# Reviewing a minibinder against an ArsR/SmtB family metalloregulator

The target is an ArsR/SmtB family metalloregulatory transcription factor from Gammaproteobacteria. Its site combines a nonpolar patch, formed by a strand pair and the following loop, with charged residues around the edge.

Target sequence: MTNKPSLFFKCLSDDTRLQCLMLLCNHESLCVCDLAAAINISQPKVSRHLAQLRSCGLVVDERRGQWVYYALNPLMPGWMSNIIAGLKPVFNKDPGFKQVALRAKCCKKLVDMG

Starting minibinder, 76 residues: GPPRPEFEFESEEDRRRTQRRALRLYRLARRMGLTISTVTITPEDIAGYDDSDPEKNKKYEEKFAKKLKKIREKNQ

Computed backbone of the complex, before any changes:
């Protein structure tokens, strides 16, 4: 887990990684399929972004049967979580992200039932 | 929001166990509408878990949920 702010901001300097992170702010956890469907990109591409977020210490993964779920790192340093929380209002007001977030809600229901 | 306490790990196994326990408590907070910036998970919160005693863990999570209700009320 990095404690250097410049490395933290480099990890956040991608629109897809930011959307993944903001979605995980709104959910307990999401699998790669949920994230890919919500953002409308391929699962391999989302997996690469999630791996980058994991190496930065921003997300954690947990295997549940055959599925891998991602969540915010609950042990994240406080200064990181405060900055991420500060971004939430910006994304929640954005019409584009509102659609992404809505899609994540619908997809999660279907996956959870399976 | 409040600063997160520093965690120390004796091993990679200890880190993974701590992470799993923290994730369970965080999920409780999320279901109540709280976020990572409003809920501080401390070593004391995690220390109540005992992998060999599921009934104790259930009671502990109920106690933690009461703490979360107070936090939610203060943040409203």

Initially, the binder's first helix lies across target Val60, Pro74 and Leu75, with its arginines reaching target Glu28 and Glu62. All structures and effects on binding here are computed predictions, not measurements. Each mutant is made from, and compared with, the best design so far, called the reference.

## A22K/L23I/Y26W/I41M

The predicted consequence of A22K/L23I/Y26W/I41M for complex formation is a loss. In the reference, binder Ala22, Leu23 and Tyr26 surround target Pro74, which binder Ile41 grazes. The mutant cannot be placed reliably. Larger side chains may crowd the proline, but no single mutation can be blamed.

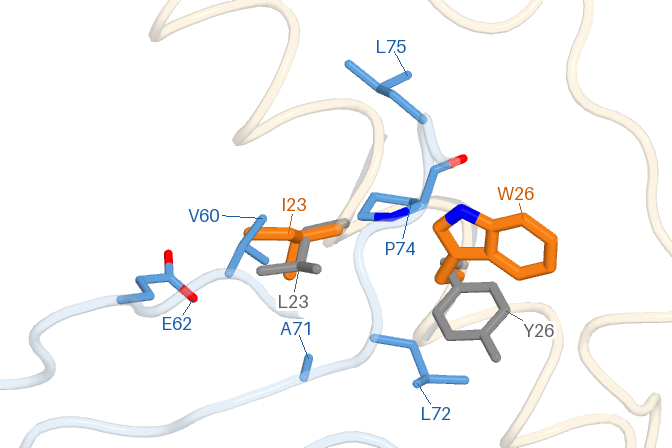
L23I and Y26W overlaid on the reference pose near target Val60, Glu62 and Pro74, with old side chains gray, new ones orange and target residues blue. Each close-up shows one of several predicted models, with close polar atoms joined by dashes; some don't hold up in repeat predictions, and the text doesn't count them.

## R31Q

Mutant R31Q shows essentially no change in predicted affinity. Binder Arg31 forms a salt bridge with target Glu28, whereas glutamine finds no lasting partner. That bridge appears dispensable, and the reference stays.

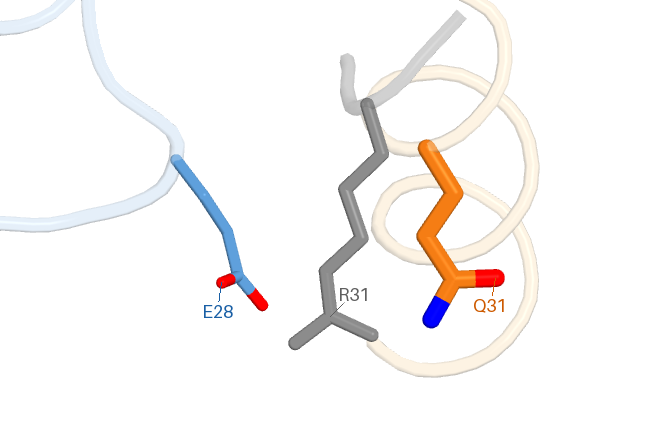
R31Q beside target Glu28.

## Y26L/R30T/I36F/S37K

The computed verdict on Y26L/R30T/I36F/S37K is detrimental. In the reference, binder Tyr26 rests on target Pro74, Arg30 hydrogen-bonds to the target backbone at Cys25 and Asn26, and Ile36 meets target Leu72 and Ser81. Threonine is probably too short for those hydrogen bonds, though the mutant's pose is uncertain and the other mutations may contribute.

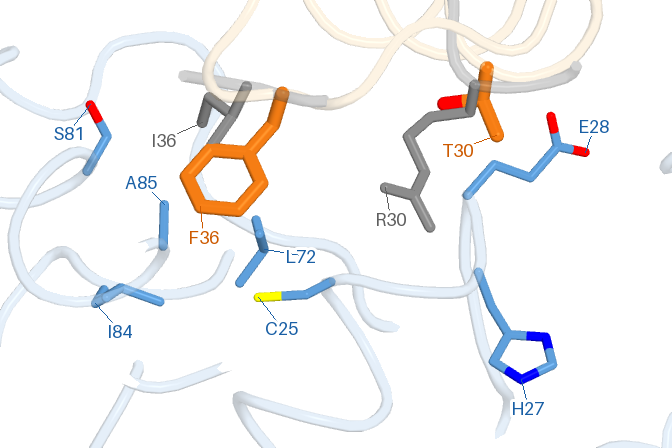
I36F and R30T near target Cys25, Glu28, Leu72 and Ser81.

## I36L

In the I36L mutant, the binder's modelled hold on the target is stronger. This loop residue shifts its packing from target Leu72 and Ser81 to Pro74. Leucine is the same size as isoleucine but branches farther from the backbone, which suggests a better fit of shape. I36L is carried forward.

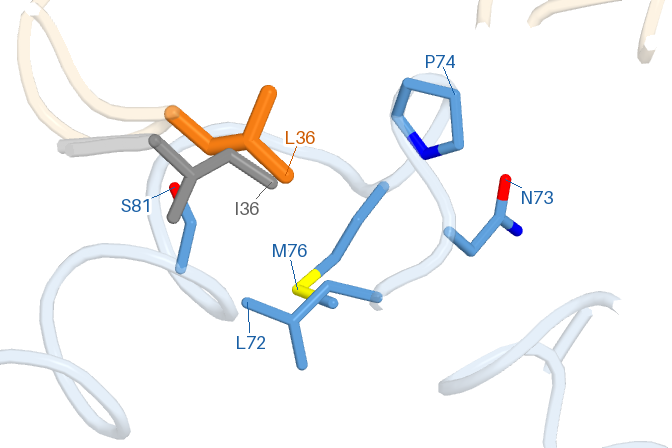
I36L among target Leu72, Pro74, Met76 and Ser81.

## F9I/L23R/L36N/S37W

After F9I/L23R/L36N/S37W, the interface is predicted to be far less stable. Binder Leu23 normally sits against target Val60, Glu62 and Pro74, and binder Leu36 shares that proline. Making both leucines polar plausibly spoils this packing, but no dependable pose emerges to confirm it.

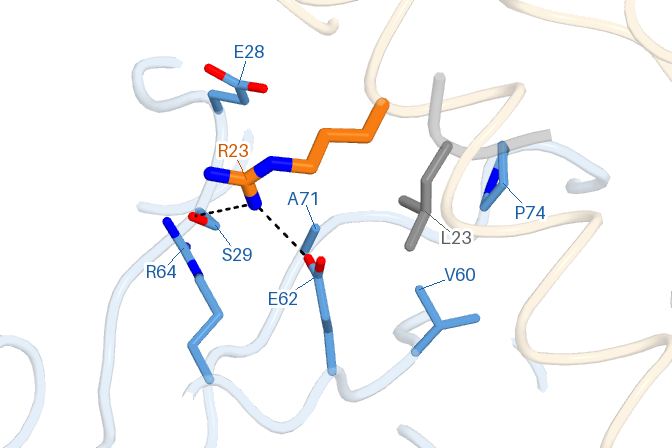
L23R near target Val60, Glu62, Arg64 and Pro74.

## A22W

A22W brings a large predicted loss in complex formation. Binder Ala22, in the first helix, lies directly against target Pro74 and Leu75. The mutant has no well-defined binding pose, most likely because an indole ring cannot fit where a methyl group sits.

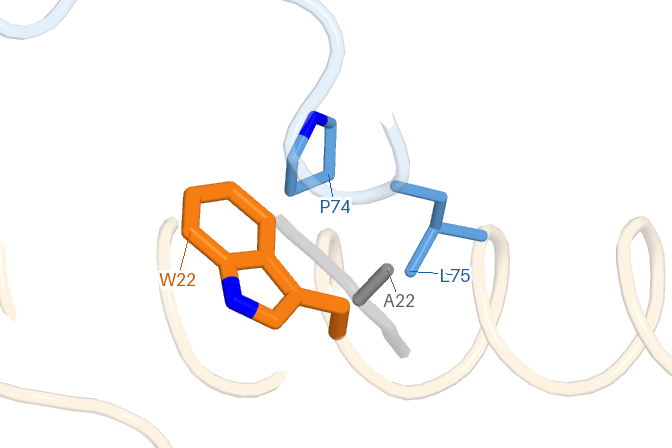
A22W beside target Pro74 and Leu75.

## R4K/E10K/Q19E/A29G

Modelled against the target, R4K/E10K/Q19E/A29G leaves affinity about the same and is not kept. Of these binder positions, only 19 has steady target contacts: glutamate stays on target Val60 but lacks glutamine's hydrogen bond to the target Asp61 backbone. Elsewhere, binder Arg31 pairs with target Glu28 and binder Leu36 gains target Met76 and Ser81, while binder Leu23 loses target Pro74. These shifts may cancel.

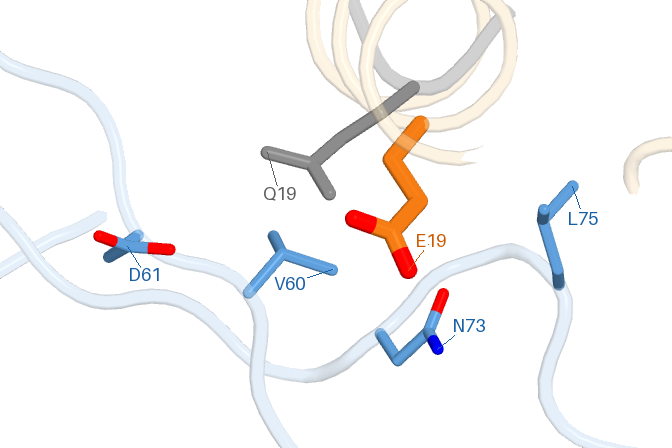
Q19E near target Val60, Asp61, Asn73 and Leu75.

## R4L/F9Y/L23I/I41A

R4L/F9Y/L23I/I41A is computed to be strongly detrimental. Binder Phe9 and Ile41 only brush the target in the reference, and Arg4 has no stable contact. That makes the well-packed binder Leu23 the main suspect, although this mutant neither isolates it nor yields a trustworthy pose.

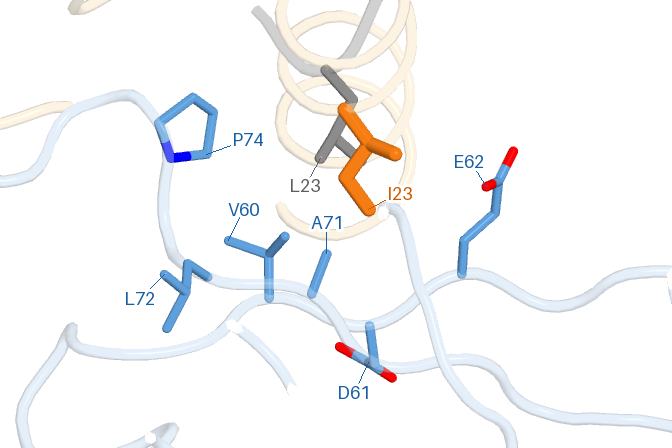
L23I near target Val60, Asp61, Glu62 and Pro74.

## L23I

With L23I alone, the binder's predicted hold is weaker. Leucine fits against target Val60, Glu62 and Pro74, while its isomer leaves the complex poorly defined. Branching next to the backbone may suit both this surface and the helix less well, so hydrophobicity alone seems insufficient.

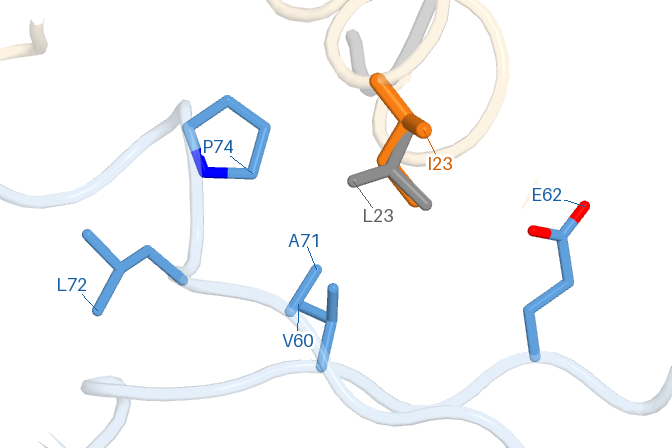
L23I among target Val60, Glu62, Ala71 and Pro74.

## Q19E

After Q19E alone, the modelled interface is more stable. Glutamate again keeps target Val60 and gives up the backbone hydrogen bond, and binder Leu23 again loses target Pro74. Binder Arg16 now forms a salt bridge with target Asp61 but also approaches target Arg54, so an added negative charge may ease this arginine-rich region. The companion mutations in R4K/E10K/Q19E/A29G apparently mask the benefit. Q19E joins the reference.

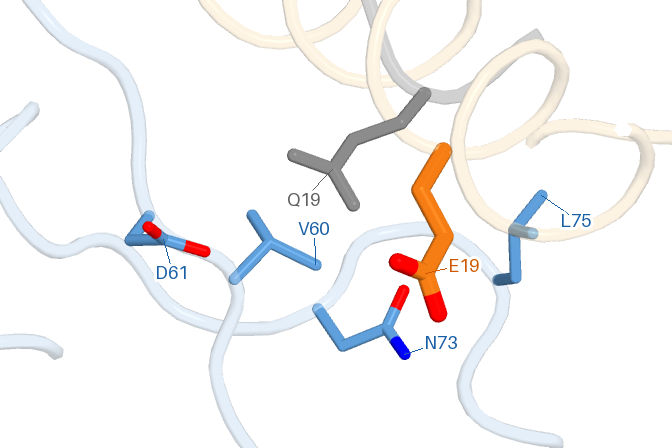
Q19E with target Val60, Asp61, Asn73 and Leu75.

## E10K/T18S/A22G/Y49F

For E10K/T18S/A22G/Y49F, the predicted effect on complex formation is a gain. Binder Thr18 and Ala22 pack against the target's Pro74–Leu75 loop, which their smaller replacements only skim. Binder Leu23 regains target Pro74, and the binder's Leu36 backbone hydrogen-bonds to target Ser81. Positions 10 and 49 lack lasting target contacts, so the trimmed helix may be settling better, though no mutation is isolated. All four are kept.

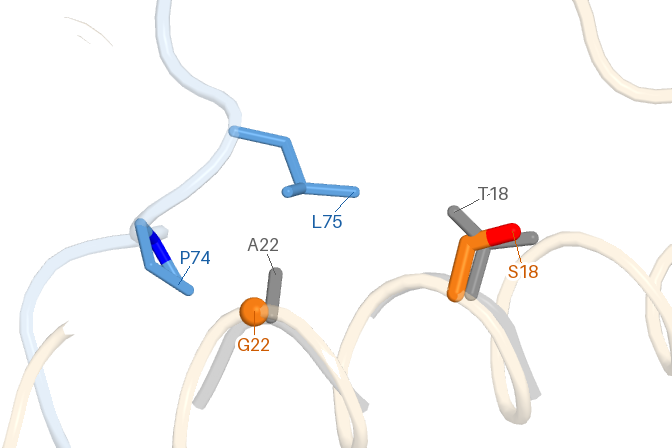
A22G and T18S facing target Pro74 and Leu75.

## R16Y/E19L/R27A/R30H

Mutant R16Y/E19L/R27A/R30H shows a large loss in expected affinity. In the current reference, binder Glu19 pairs with target Arg54, binder Arg27 with target Glu28 and Glu62, and binder Arg30 with the backbone of target Cys25 and Asn26. Stripping out so much of this polar network probably explains why no convincing pose remains.

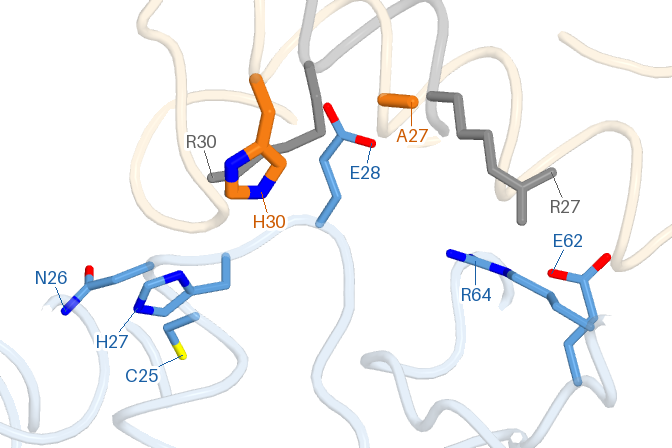
R30H and R27A near target Cys25, Asn26, Glu28 and Glu62.

## R17K/E19Q/G22A/L23I

The prediction for R17K/E19Q/G22A/L23I is strongly unfavorable. The mutant, whose placement is uncertain, removes the charge facing target Arg54, restores a methyl group beside target Pro74 and repeats L23I. That last mutation is harmful alone, and the two reversions may add to the damage.

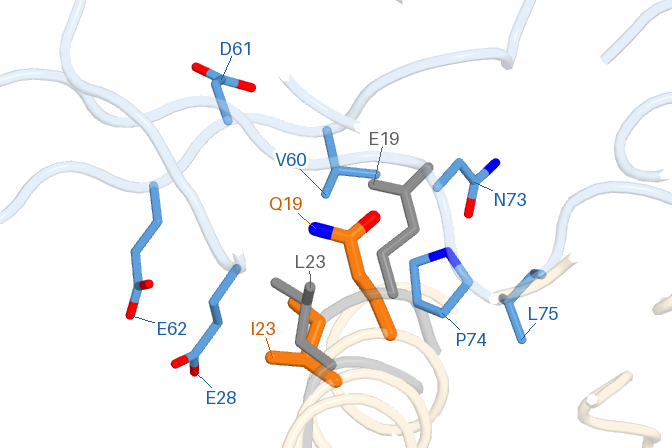
L23I and E19Q near target Val60, Glu62, Pro74 and Leu75.

## L36M

In the L36M mutant, the binder's computed grip is weaker. Methionine keeps leucine's contacts with target Leu72 and Pro74, while packing against target Ser81 replaces the backbone hydrogen bond. Such similar contacts explain little, though ordering a more flexible side chain may carry a cost.

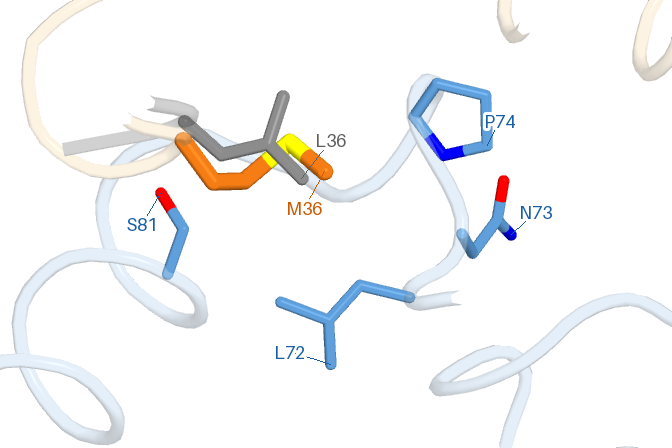
L36M among target Leu72, Asn73, Pro74 and Ser81.

## K59R

After K59R, the interface is expected to be about as stable as before. Neither side chain engages the target from this position in the binder's third helix, and the charge is conserved. Lysine stays.

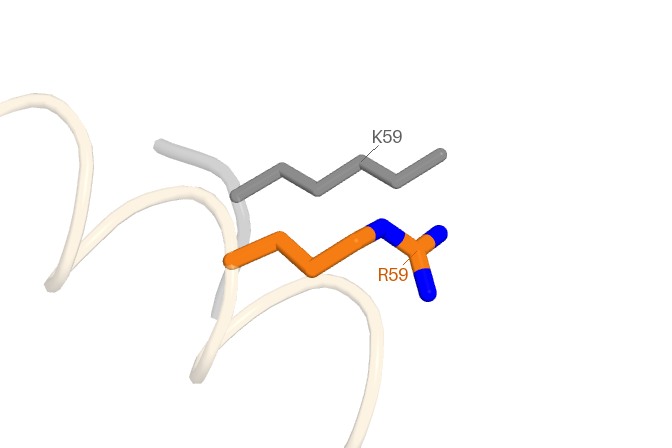
K59R, with no target residue near enough to show.

## E19G

E19G causes a large loss in predicted complex formation. Binder Glu19 covers target Val60 and forms a salt bridge with target Arg54, whereas glycine merely grazes target Pro74. Binder Ile41 also replaces Phe9 against target Leu75. Lost packing, lost charge and a more flexible helix could all contribute.

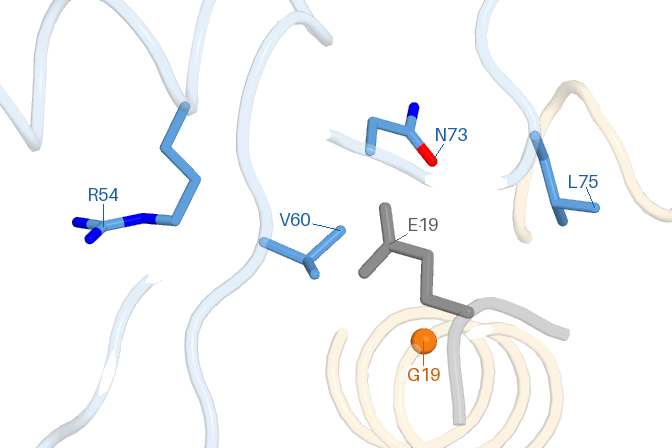
E19G near target Arg54, Val60, Asn73 and Leu75.

## P3E/T35E/Y60A/K74A

Against the target, P3E/T35E/Y60A/K74A gains computed affinity. Binder Thr35 has no regular partner, but glutamate in this loop forms a salt bridge with target Lys88. Binder Leu36 trades its hydrogen bond to target Ser81 for packing, and binder Ile46 reaches target Leu75. The other mutated positions make no steady contact, so the new bridge is a plausible but unproven cause. All four mutations are carried forward.

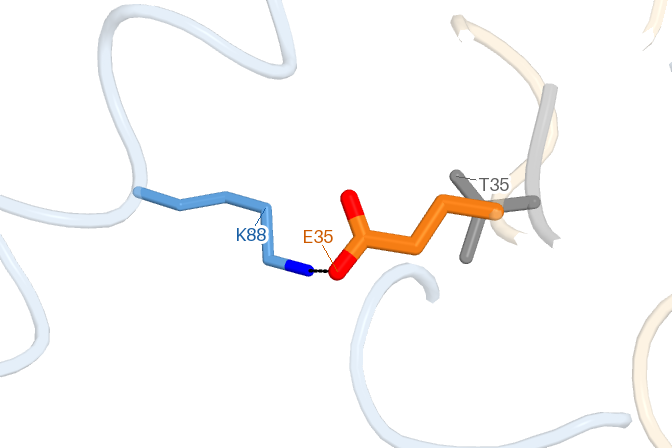
T35E beside target Lys88.

## G48L

The modelled verdict on G48L is inconsequential. Neither glycine nor leucine holds a target contact from this spot in the binder's second helix. Binder Ile41 picks up target Leu75 without evident benefit, and the reference stands.

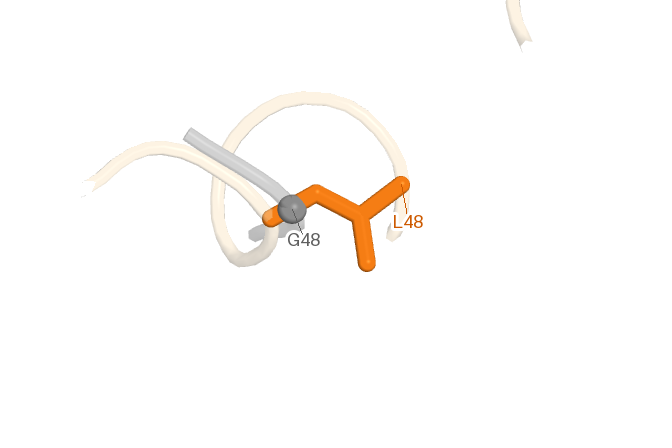
G48L, with no target residue within drawing range.

## E19D/Y26L/E35D/I41K

In the E19D/Y26L/E35D/I41K mutant, the predicted hold is far weaker. The aspartates shorten the binder's reach toward target Val60 and Lys88, while Y26L removes a ring from target Pro74 and I41K puts a charge beside it. With four simultaneous mutations and no reliable pose, these possible costs cannot be separated.

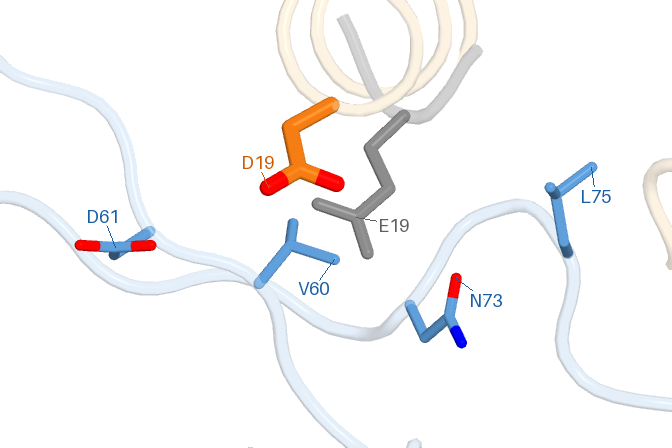
E19D near target Val60, Asp61, Asn73 and Leu75.

## The resulting design and what the target favors

The best design is the reference established by P3E/T35E/Y60A/K74A, which also carries I36L, Q19E and E10K/T18S/A22G/Y49F. It is predicted to bind far better than the start, with a confidently modelled interface.

Final sequence: GPERPEFEFKSEEDRRRSERRGLRLYRLARRMGLELSTVTITPEDIAGFDDSDPEKNKKAEEKFAKKLKKIREANQ

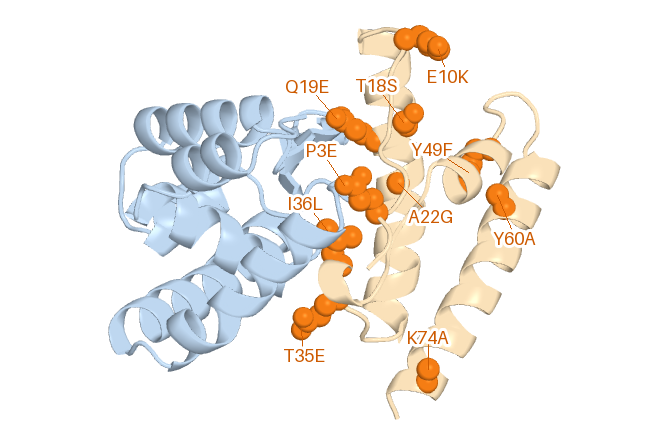
The whole final complex, with the target pale blue, the binder pale orange and side chains that differ from the start as orange spheres.

The predictions favor a closely fitted nonpolar center over target Val60, Pro74 and Leu75. On the binder, this means leucine rather than isoleucine at 23, and leucine rather than isoleucine or methionine at 36. Position 22 does best small, although glycine's advantage over alanine is not isolated. Binder Tyr26 and Ile41 cover target Pro74, and binder Phe7, Phe9 and Ile46 cover target Leu75, but none is tested alone.

Around that center, they favor long, charged side chains. Binder Glu19 lies on target Val60, though its salt bridge to target Arg54 comes and goes, and binder Glu12 supplies one in the final model. Binder Arg16 pairs with target Asp61, Arg27 with target Glu28 and Glu62, Arg30 with the backbone of target Cys25 and Asn26, and Glu35 with target Lys88. Support for those four comes only from combined mutations.

The changes to avoid, by these predictions, are bulk at binder position 22, glycine at 19, replacing either key leucine, and removing several polar anchors together. Binder positions 31, 48 and 59 tolerate the substitutions tried but gain nothing from them.